Designing an antibody against a Clostridium ATP synthase delta/epsilon chain protein

How does an antibody grip a surface that is highly charged in one place and greasy in another? Our target, an ATP synthase delta/epsilon chain alpha-helix domain-containing protein from Clostridium, poses this problem. Its site combines helices rich in arginine and lysine, a polar loop bearing a tryptophan, and a largely nonpolar patch of strands.

Target sequence: MSSTFKMQIITPEKTAFDGDIQSITVQTGEGYIELMARHESILLKTLPTIAKVILGDGTKAEYFISGGIAKFEGNELKLCVGALETKEDIDLGRAKEAKDRAEKRLKESNWNEKRAQAALQRSILRIRLKEQ

Starting antibody Fv: VH: EVQLVESGGGLIQPGGSLRLSCAASGLYVYLNYMSWVRQAPGKGLEWVSVIDTDGNTYYADSVKGRFTISRDNSKNTLYLQMNSLRAEDTAVYYCARDKDEGESWGQGTLVTVSS VL: DIQMTQSPSSLSASVGDRVTITCQASQDISDVLNWYQQKPGKAPKLLIYDADHLETGVPSRFSGSGSGTDFTFTISSLQPEDIATYYCQQDFSLPLTFGQGTRLEIK

Folding the sequences together gives this model.
Amino acid sequence: MSSTFKMQIITPEKTAFDGDIQSITVQTGEGYIELMARHESILLKTLPTIAKVILGDGTKAEYFISGGIAKFEGNELKLCVGALETKEDIDLGRAKEAKDRAEKRLKESNWNEKRAQAALQRSILRIRLKEQ
Amino acid sequence: EVQLVESGGGLIQPGGSLRLSCAASGLYVYLNYMSWVRQAPGKGLEWVSVIDTDGNTYYADSVKGRFTISRDNSKNTLYLQMNSLRAEDTAVYYCARDKDEGESWGQGTLVTVSS
Amino acid sequence: DIQMTQSPSSLSASVGDRVTITCQASQDISDVLNWYQQKPGKAPKLLIYDADHLETGVPSRFSGSGSGTDFTFTISSLQPEDIATYYCQQDFSLPLTFGQGTRLEIK
């Protein structure tokens, strides 16, 4: 019997996930962290990544998440992110166009270089999730 | 749906101070580049300030040292603190999200600096 | 600072006409140029980014072109709802700067 905890993933538009899970792995500024049942209380900033989830029934799911904040407290996880996308949500054509735009901007020395790097990271992650 | 709602404009005397607010829904202000842009009555658009996702702030020369852009992540609100106001600061002030995730603008709030 | 010079400052055209507005940057800005539409009493609306990319939901009669210092905005067949002031804006370097605007009216 695998221990579970409640997770909500909240985007600005909606609660995009609400259910019991066994674990989730997300990226932070200090590397990847796996959150499991009865994890100590923690508040952390998450980075864009392909989040790896073991659902309550033991099946595996993967989601693109953009950056946000994760709060684990009282055996519940609330993850507030800018976007949550499944493989089915991703338009490969638009993701490739976003990648191409970001790569072009990174070759230009201007004030939006950080924006271009962030957009590149997001587009690469979306393409990776879609094509795997 | 993204909504940006500015408030805090009004009539103020030269040398006064005002704080503008921009309440956001449909986006998280700390995950976006957020800007203030102003438009004097009957005139064109002028960029005022931007805050990036790391919290770095940037200003037009005309307001540098007098205006401060900031945000409160718990309230999902962007601010513009305006000090030492001058007549030439009279404008409608818009808050806006940068185009990378879809550009959005508020309705604007009028600041009038007059004796 | 990068100066953006927009031409013409105003124009009148008939429904169905092809309308062209130009924007010139005081230095090379690559293609990092946006076009905005502003109707009276409203906030600006982004139409075109990166010189030639249409924003989502913008009608295909709007287009842009150019790179470097010379940029063009075109409405292929003017519609009554296109009455507005149009601004170019460079996003290449701070301070971000706008053209002075082009006021478009229908004859």

All structures and binding effects described here are computed predictions, not laboratory measurements. Antibody residues are marked HC (heavy chain) or LC (light chain), and unmarked residues belong to the target. Numbering is sequential along each chain and follows no antibody convention. Each variant is built from the current lead, initially the starting design.

1. This variant has isoleucine in place of HC Tyr28 and threonine in place of LC Phe92. The tyrosine, in CDR-H1, rests against Thr11, Pro12, Cys80 and Val81, while the phenylalanine, in CDR-L3, grazes Ser109, Asn110 and Trp111. With both mutations in place, predicted binding falls. No reliable pose emerges. Losing the tyrosine's broad ring is a plausible cause, but the two effects cannot be separated.

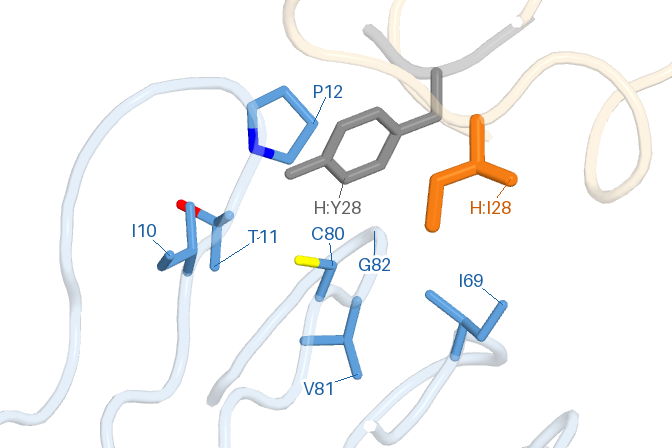
Isoleucine in place of HC Tyr28 near Thr11, Pro12, Cys80 and Val81, with the old side chain gray, the new one orange and target residues blue. Each close-up shows one of several predicted models, with close polar atoms joined by dashes; the text follows the consensus of the predictions, so the two can differ.

2. Next comes glutamate in place of LC Ser30, a CDR-L1 residue that hydrogen-bonds to Glu108. Put simply, the mutation is predicted to make the antibody stick less tightly. Its placement on the target is uncertain, but chemistry suggests a reason: glutamate removes a hydrogen-bond donor and would bring one acid close to another.

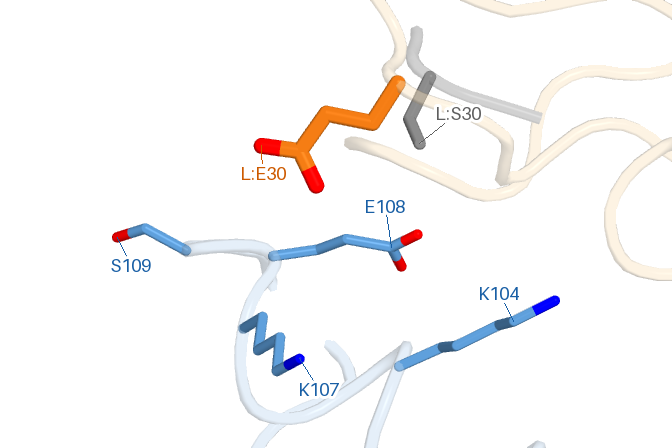
Glutamate in place of LC Ser30, with Lys104, Lys107, Glu108 and Ser109.

3. Consider tryptophan in place of HC Asp98, which lies against Arg115 and forms a salt bridge with it from CDR-H3. Relative to the current lead, the variant is expected to bind about the same, and it is not kept. The tryptophan only brushes Arg115. The salt bridge is gone, but so is a close approach between the positive charges of HC Lys99 and Arg115, and these changes may offset each other.

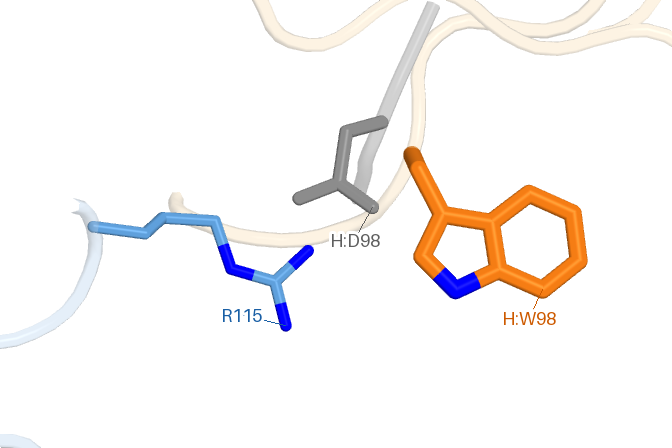
Tryptophan in place of HC Asp98, with Arg115.

4. Also in CDR-H3, we have tyrosine in place of HC Asp100, another acid that touches Arg115 and pairs with its charge. The prediction is that this probably leaves the antibody binding just as tightly, so the lead is unchanged. Tyrosine keeps the packing without the salt bridge. Other acids nearby may be enough to satisfy the arginine.

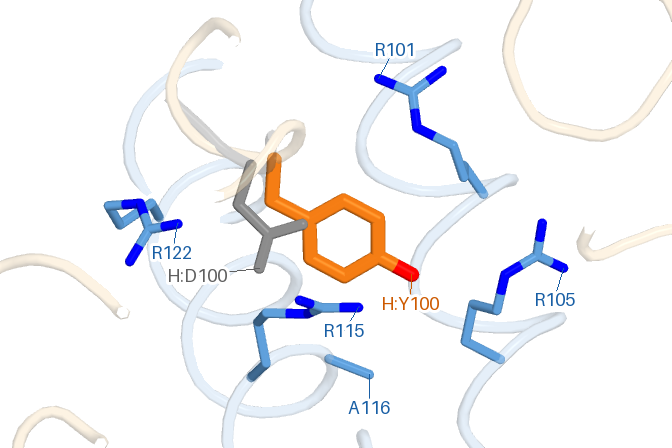
Tyrosine in place of HC Asp100, with Arg101, Arg105, Arg115 and Arg122.

5. Now take glycine in place of LC Ser30, removing the side chain at the position that bonds to Glu108. With glycine there, modelled binding falls, and the starting design remains the lead. The complex has no dependable pose. We can only infer that this design relies on the serine's hydrogen bond, or suffers from the flexibility glycine adds.

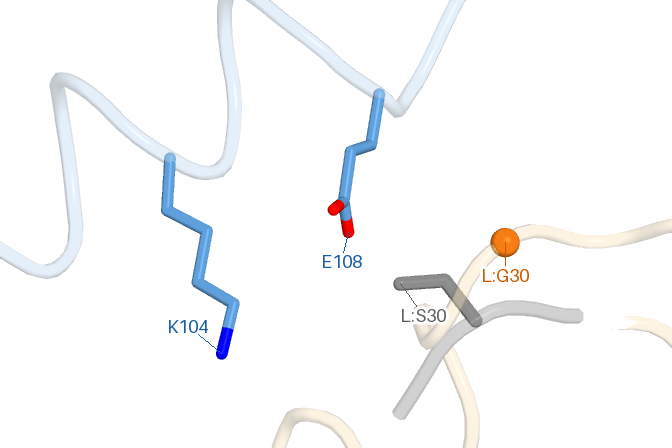
Glycine in place of LC Ser30, with Lys104 and Glu108.

6. This variant pairs phenylalanine in place of HC Tyr30, which leans on Ile69 from CDR-H1, with histidine in place of LC Phe92, which skims Ser109 through Trp111. Put simply, the pair is predicted to make the antibody stick more tightly, and it becomes the current lead. HC Phe30 covers Gly68 as well as Ile69, a nonpolar spot suited to a plain ring. LC His92 hydrogen-bonds to the Ser109 backbone, sits against Asn110 and bonds backbone to backbone with Trp111, as befits a polar ring beside a polar loop. HC Asp54 also gains a salt bridge to Lys45. Either mutation, or both, could be responsible.

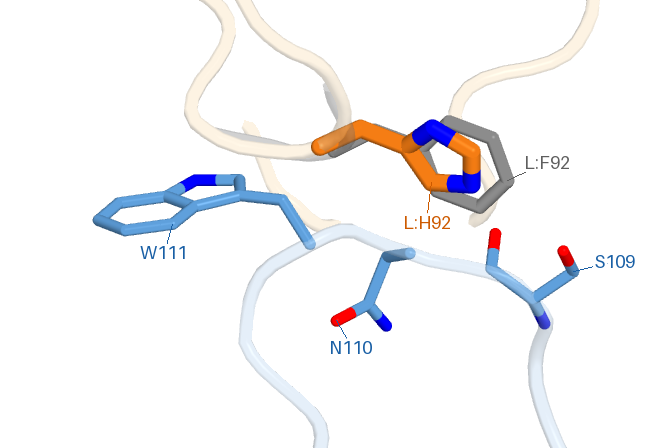
Histidine in place of LC Phe92, with Ser109, Asn110 and Trp111.

7. In CDR-L1 we have tyrosine in place of LC Val32, which makes only glancing contact with Arg105, Glu108, Asn110 and Asn112. Relative to the current lead, the variant is predicted to bind better, and it is carried forward. The ring packs against all of those residues, and the tyrosine hydrogen-bonds to Glu108 and Asn110. HC Tyr58 also meets Trp111, while LC Asp91 loses its hydrogen bonds to Trp111 and its salt bridge to Arg115. Filling the space with a large side chain that can bond to its polar lining apparently outweighs those losses.

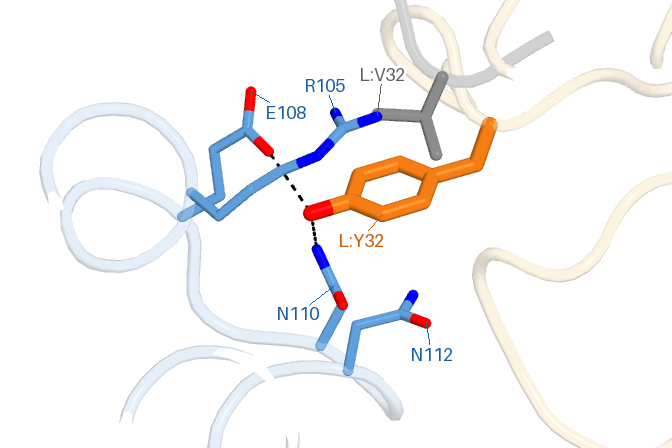
Tyrosine in place of LC Val32, with Arg105, Glu108, Asn110 and Asn112.

8. Here we have serine in place of HC Tyr33 and glutamate in place of HC Asp100. The tyrosine, in CDR-H1, lies against Trp111 and Arg115, and the aspartate is salt-bridged to Arg115. With these mutations in place, computed binding falls sharply. The serine scarcely reaches Arg115, and the glutamate pairs with Arg105 instead. Since HC position 100 tolerates tyrosine in variant 4, the missing ring at HC position 33 is the likelier cause, though it is not isolated.

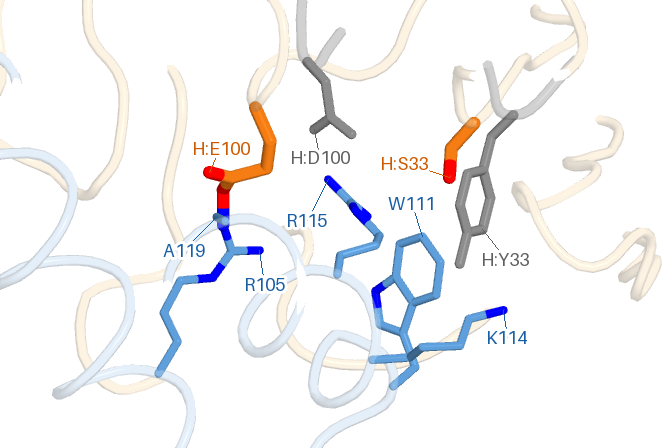
Glutamate in place of HC Asp100 and serine in place of HC Tyr33, with Arg105, Trp111, Lys114 and Arg115.

9. Consider arginine in place of HC Tyr33, together with phenylalanine in place of HC Tyr58 in CDR-H2. Both tyrosines touch Trp111, and the first also touches Arg115. Put simply, the antibody is predicted to stick far less tightly. HC Phe58 preserves its contact. HC Arg33 keeps its packing and hydrogen-bonds to Asn112, but puts positive charge beside Arg115. The bridge from HC Asp52 to Lys114 disappears, as does the packing of LC Tyr32 against Glu108. Repulsion is a likely contributor, and this and variant 8 both suggest a preference for a neutral ring at HC position 33.

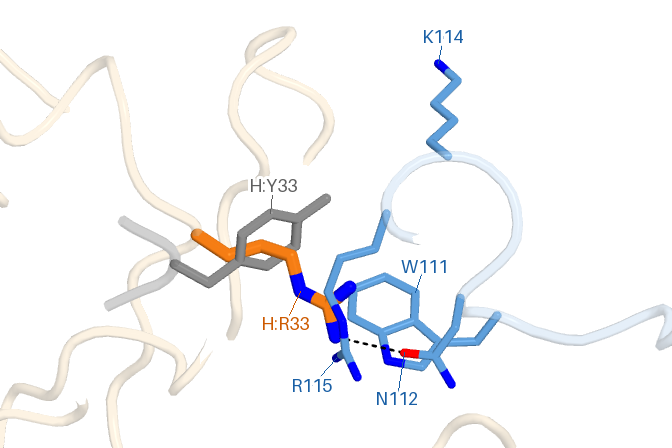
Arginine in place of HC Tyr33, with Trp111, Asn112, Lys114 and Arg115.

10. Glycine in place of LC Ser30 returns, now in the lead from variant 7, where the serine still bonds to Glu108. This probably leaves modelled binding just as tight, and the serine is retained. Glycine makes no lasting contact with the target. Why does this differ from variant 5? Perhaps LC Tyr32, which now also bonds to Glu108, makes the serine dispensable. A mutation's cost can depend on its neighbours.

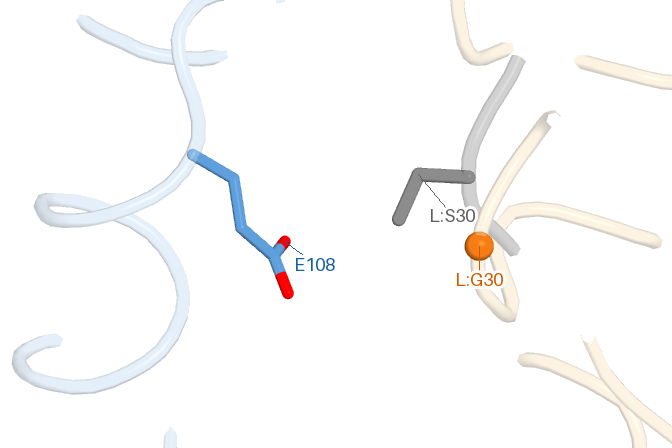
Glycine in place of LC Ser30, with Glu108.

11. This variant has glycine in place of HC Phe30, which covers Gly68 and Ile69, and asparagine in place of LC Tyr32, which nestles among Arg105, Glu108, Asn110 and Asn112. Relative to the current lead, it is expected to bind far worse. No trustworthy pose is available to inspect. Removing rings from separate parts of the interface presumably costs too much packing, though each mutation's share is unknown.

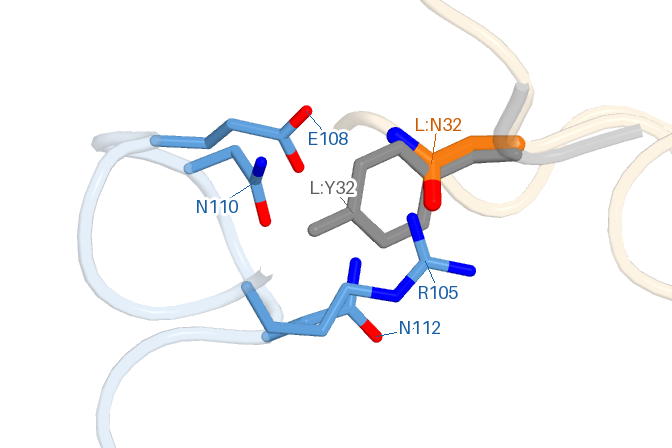
Asparagine in place of LC Tyr32, laid onto the earlier design's pose, with Arg105, Glu108, Asn110 and Asn112.

12. Next are aspartate in place of LC Tyr32 and serine in place of LC His92. The tyrosine hydrogen-bonds to Glu108 and Asn110, while the histidine touches Asn110 and shares a backbone bond with Trp111. By prediction, the pair probably leaves the antibody binding much less tightly. The bound arrangement is unresolved. Both replacements are smaller and would likely cover the target loop poorly, and aspartate may also repel Glu108.

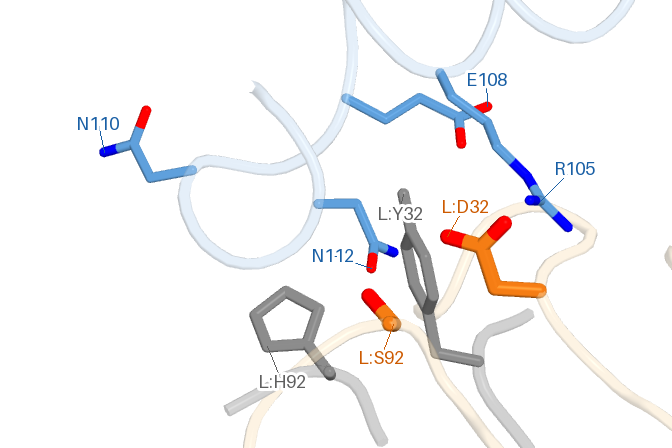
Aspartate in place of LC Tyr32 and serine in place of LC His92, with Arg105, Glu108, Asn110 and Asn112.

13. Now take leucine in place of HC Tyr28, which spans Thr11, Pro12, Cys80 and Val81 and, in this lead, hydrogen-bonds to the Ile10 backbone. With leucine in place, predicted binding falls. Only faint contact with Cys80 and Val81 remains. Being hydrophobic seems insufficient here: the patch appears to favor tyrosine's reach, flat face or hydroxyl, which also fits the isoleucine result in variant 1.

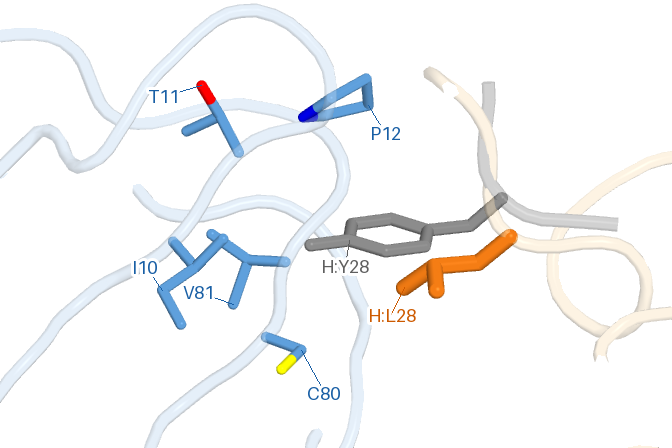
Leucine in place of HC Tyr28, with Ile10, Thr11, Pro12, Cys80 and Val81.

14. In CDR-L3 we have tyrosine in place of LC Asp91, whose backbone hydrogen-bonds to Asn112. Put simply, the mutation is predicted to make the antibody stick more tightly, and this variant becomes the current lead. The tyrosine keeps the backbone bond and adds a hydrogen bond to Arg105, while HC Asp100 gains a salt bridge to Arg101. The aspartate has lacked its own salt bridge since variant 7, so trading its charge for a longer reach probably costs little.

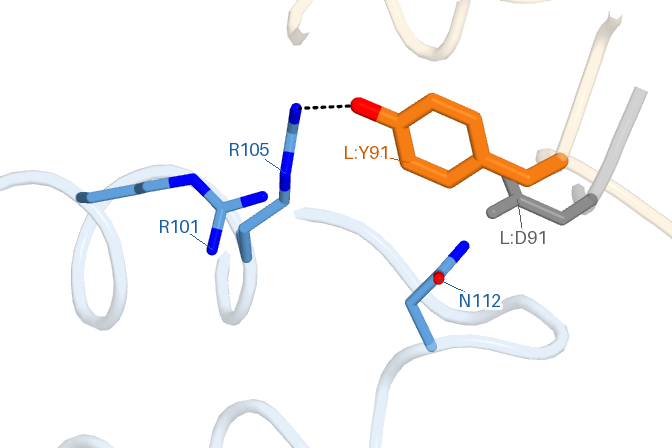
Tyrosine in place of LC Asp91, with Arg101, Arg105 and Asn112.

15. Consider valine in place of LC Tyr32 and aspartate in place of LC His92. The tyrosine contacts Arg105, Glu108, Asn110 and Asn112, and the histidine contacts Asn110 and Trp111. Relative to the current lead, the variant is computed to bind far worse. Valine merely grazes Glu108 and Asn112. The new aspartate hydrogen-bonds to Asn110 but sits near the negative charge of Glu108, as LC Asp31 now does. Packing around Trp111 and Arg101 shifts, and HC Asp100 loses its bridge to Arg101. Lost packing and repulsion plausibly act together.

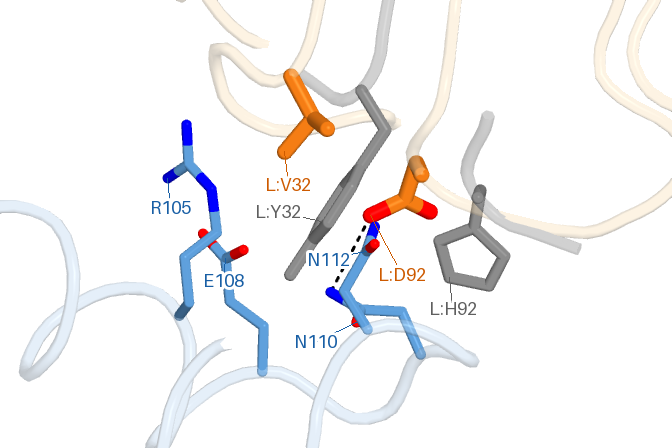
Valine in place of LC Tyr32 and aspartate in place of LC His92, with Arg105, Glu108, Asn110 and Asn112.

16. This variant has tyrosine in place of LC Ser30 and aspartate in place of LC Tyr32, both of which hydrogen-bond to Glu108. The prediction is that the pair probably leaves the antibody binding far less tightly. LC Tyr30 rests against Glu108. LC Asp32 forms a salt bridge with Arg105, but both it and LC Asp31 lie close to Glu108. The backbone bond from LC Tyr91 moves from Asn112 to Trp111, and HC Val50 loses contact with Trp111. Apparently neither a nearby ring nor a new salt bridge substitutes for tyrosine at LC position 32.

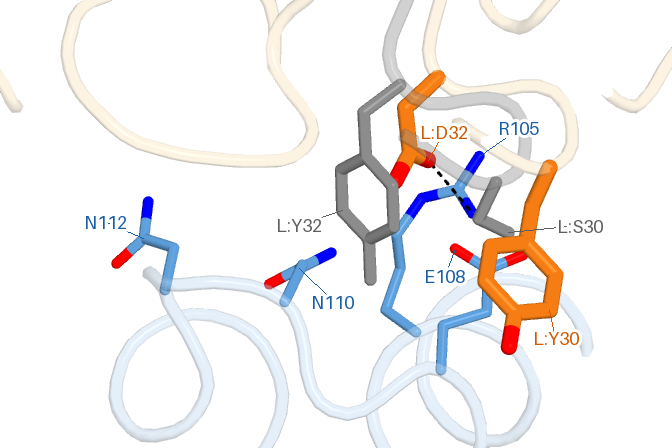
Aspartate in place of LC Tyr32 and tyrosine in place of LC Ser30, with Arg105, Glu108, Asn110 and Asn112.

The best design overall is variant 14, which carries HC Phe30, LC Tyr32, LC Tyr91 and LC His92. It is predicted to bind far better than the starting design, with a confidently modelled interface.

Final sequence: VH: EVQLVESGGGLIQPGGSLRLSCAASGLYVFLNYMSWVRQAPGKGLEWVSVIDTDGNTYYADSVKGRFTISRDNSKNTLYLQMNSLRAEDTAVYYCARDKDEGESWGQGTLVTVSS VL: DIQMTQSPSSLSASVGDRVTITCQASQDISDYLNWYQQKPGKAPKLLIYDADHLETGVPSRFSGSGSGTDFTFTISSLQPEDIATYYCQQYHSLPLTFGQGTRLEIK

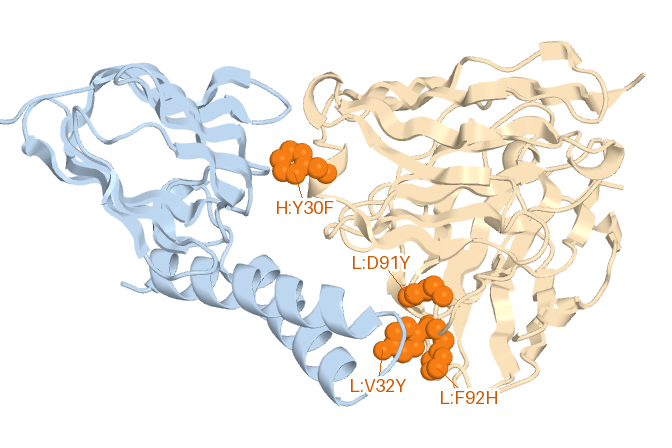
The whole final complex, with the target pale blue, the antibody pale orange and side chains that differ from the start as orange spheres.

What does this target want? The predictions favor aromatic side chains, especially those that also form hydrogen bonds. The clearest evidence comes from single mutations: LC Tyr32 between Arg105 and the polar loop, LC Tyr91 beside Arg105, and HC Tyr28 across the strand patch. Paired mutations give less direct support to HC Tyr33 against Trp111 and Arg115, HC Phe30 over Gly68 and Ile69, and LC His92 along Asn110.

Around these rings, the modelled interface uses acids to meet the target's arginines and lysines: HC Asp52, HC Asp54, HC Asp98, HC Asp100, HC Glu101, LC Asp31 and LC Asp50. Not every salt bridge appears necessary, since HC Asp98 and HC Asp100 are each replaceable in the starting design, and the others on this list are untested. The predictions argue against shrinking the key rings, placing positive charge beside Arg115, or bringing acids near Glu108. Even on a mostly positive surface, they favor matching each side chain to its immediate neighbours.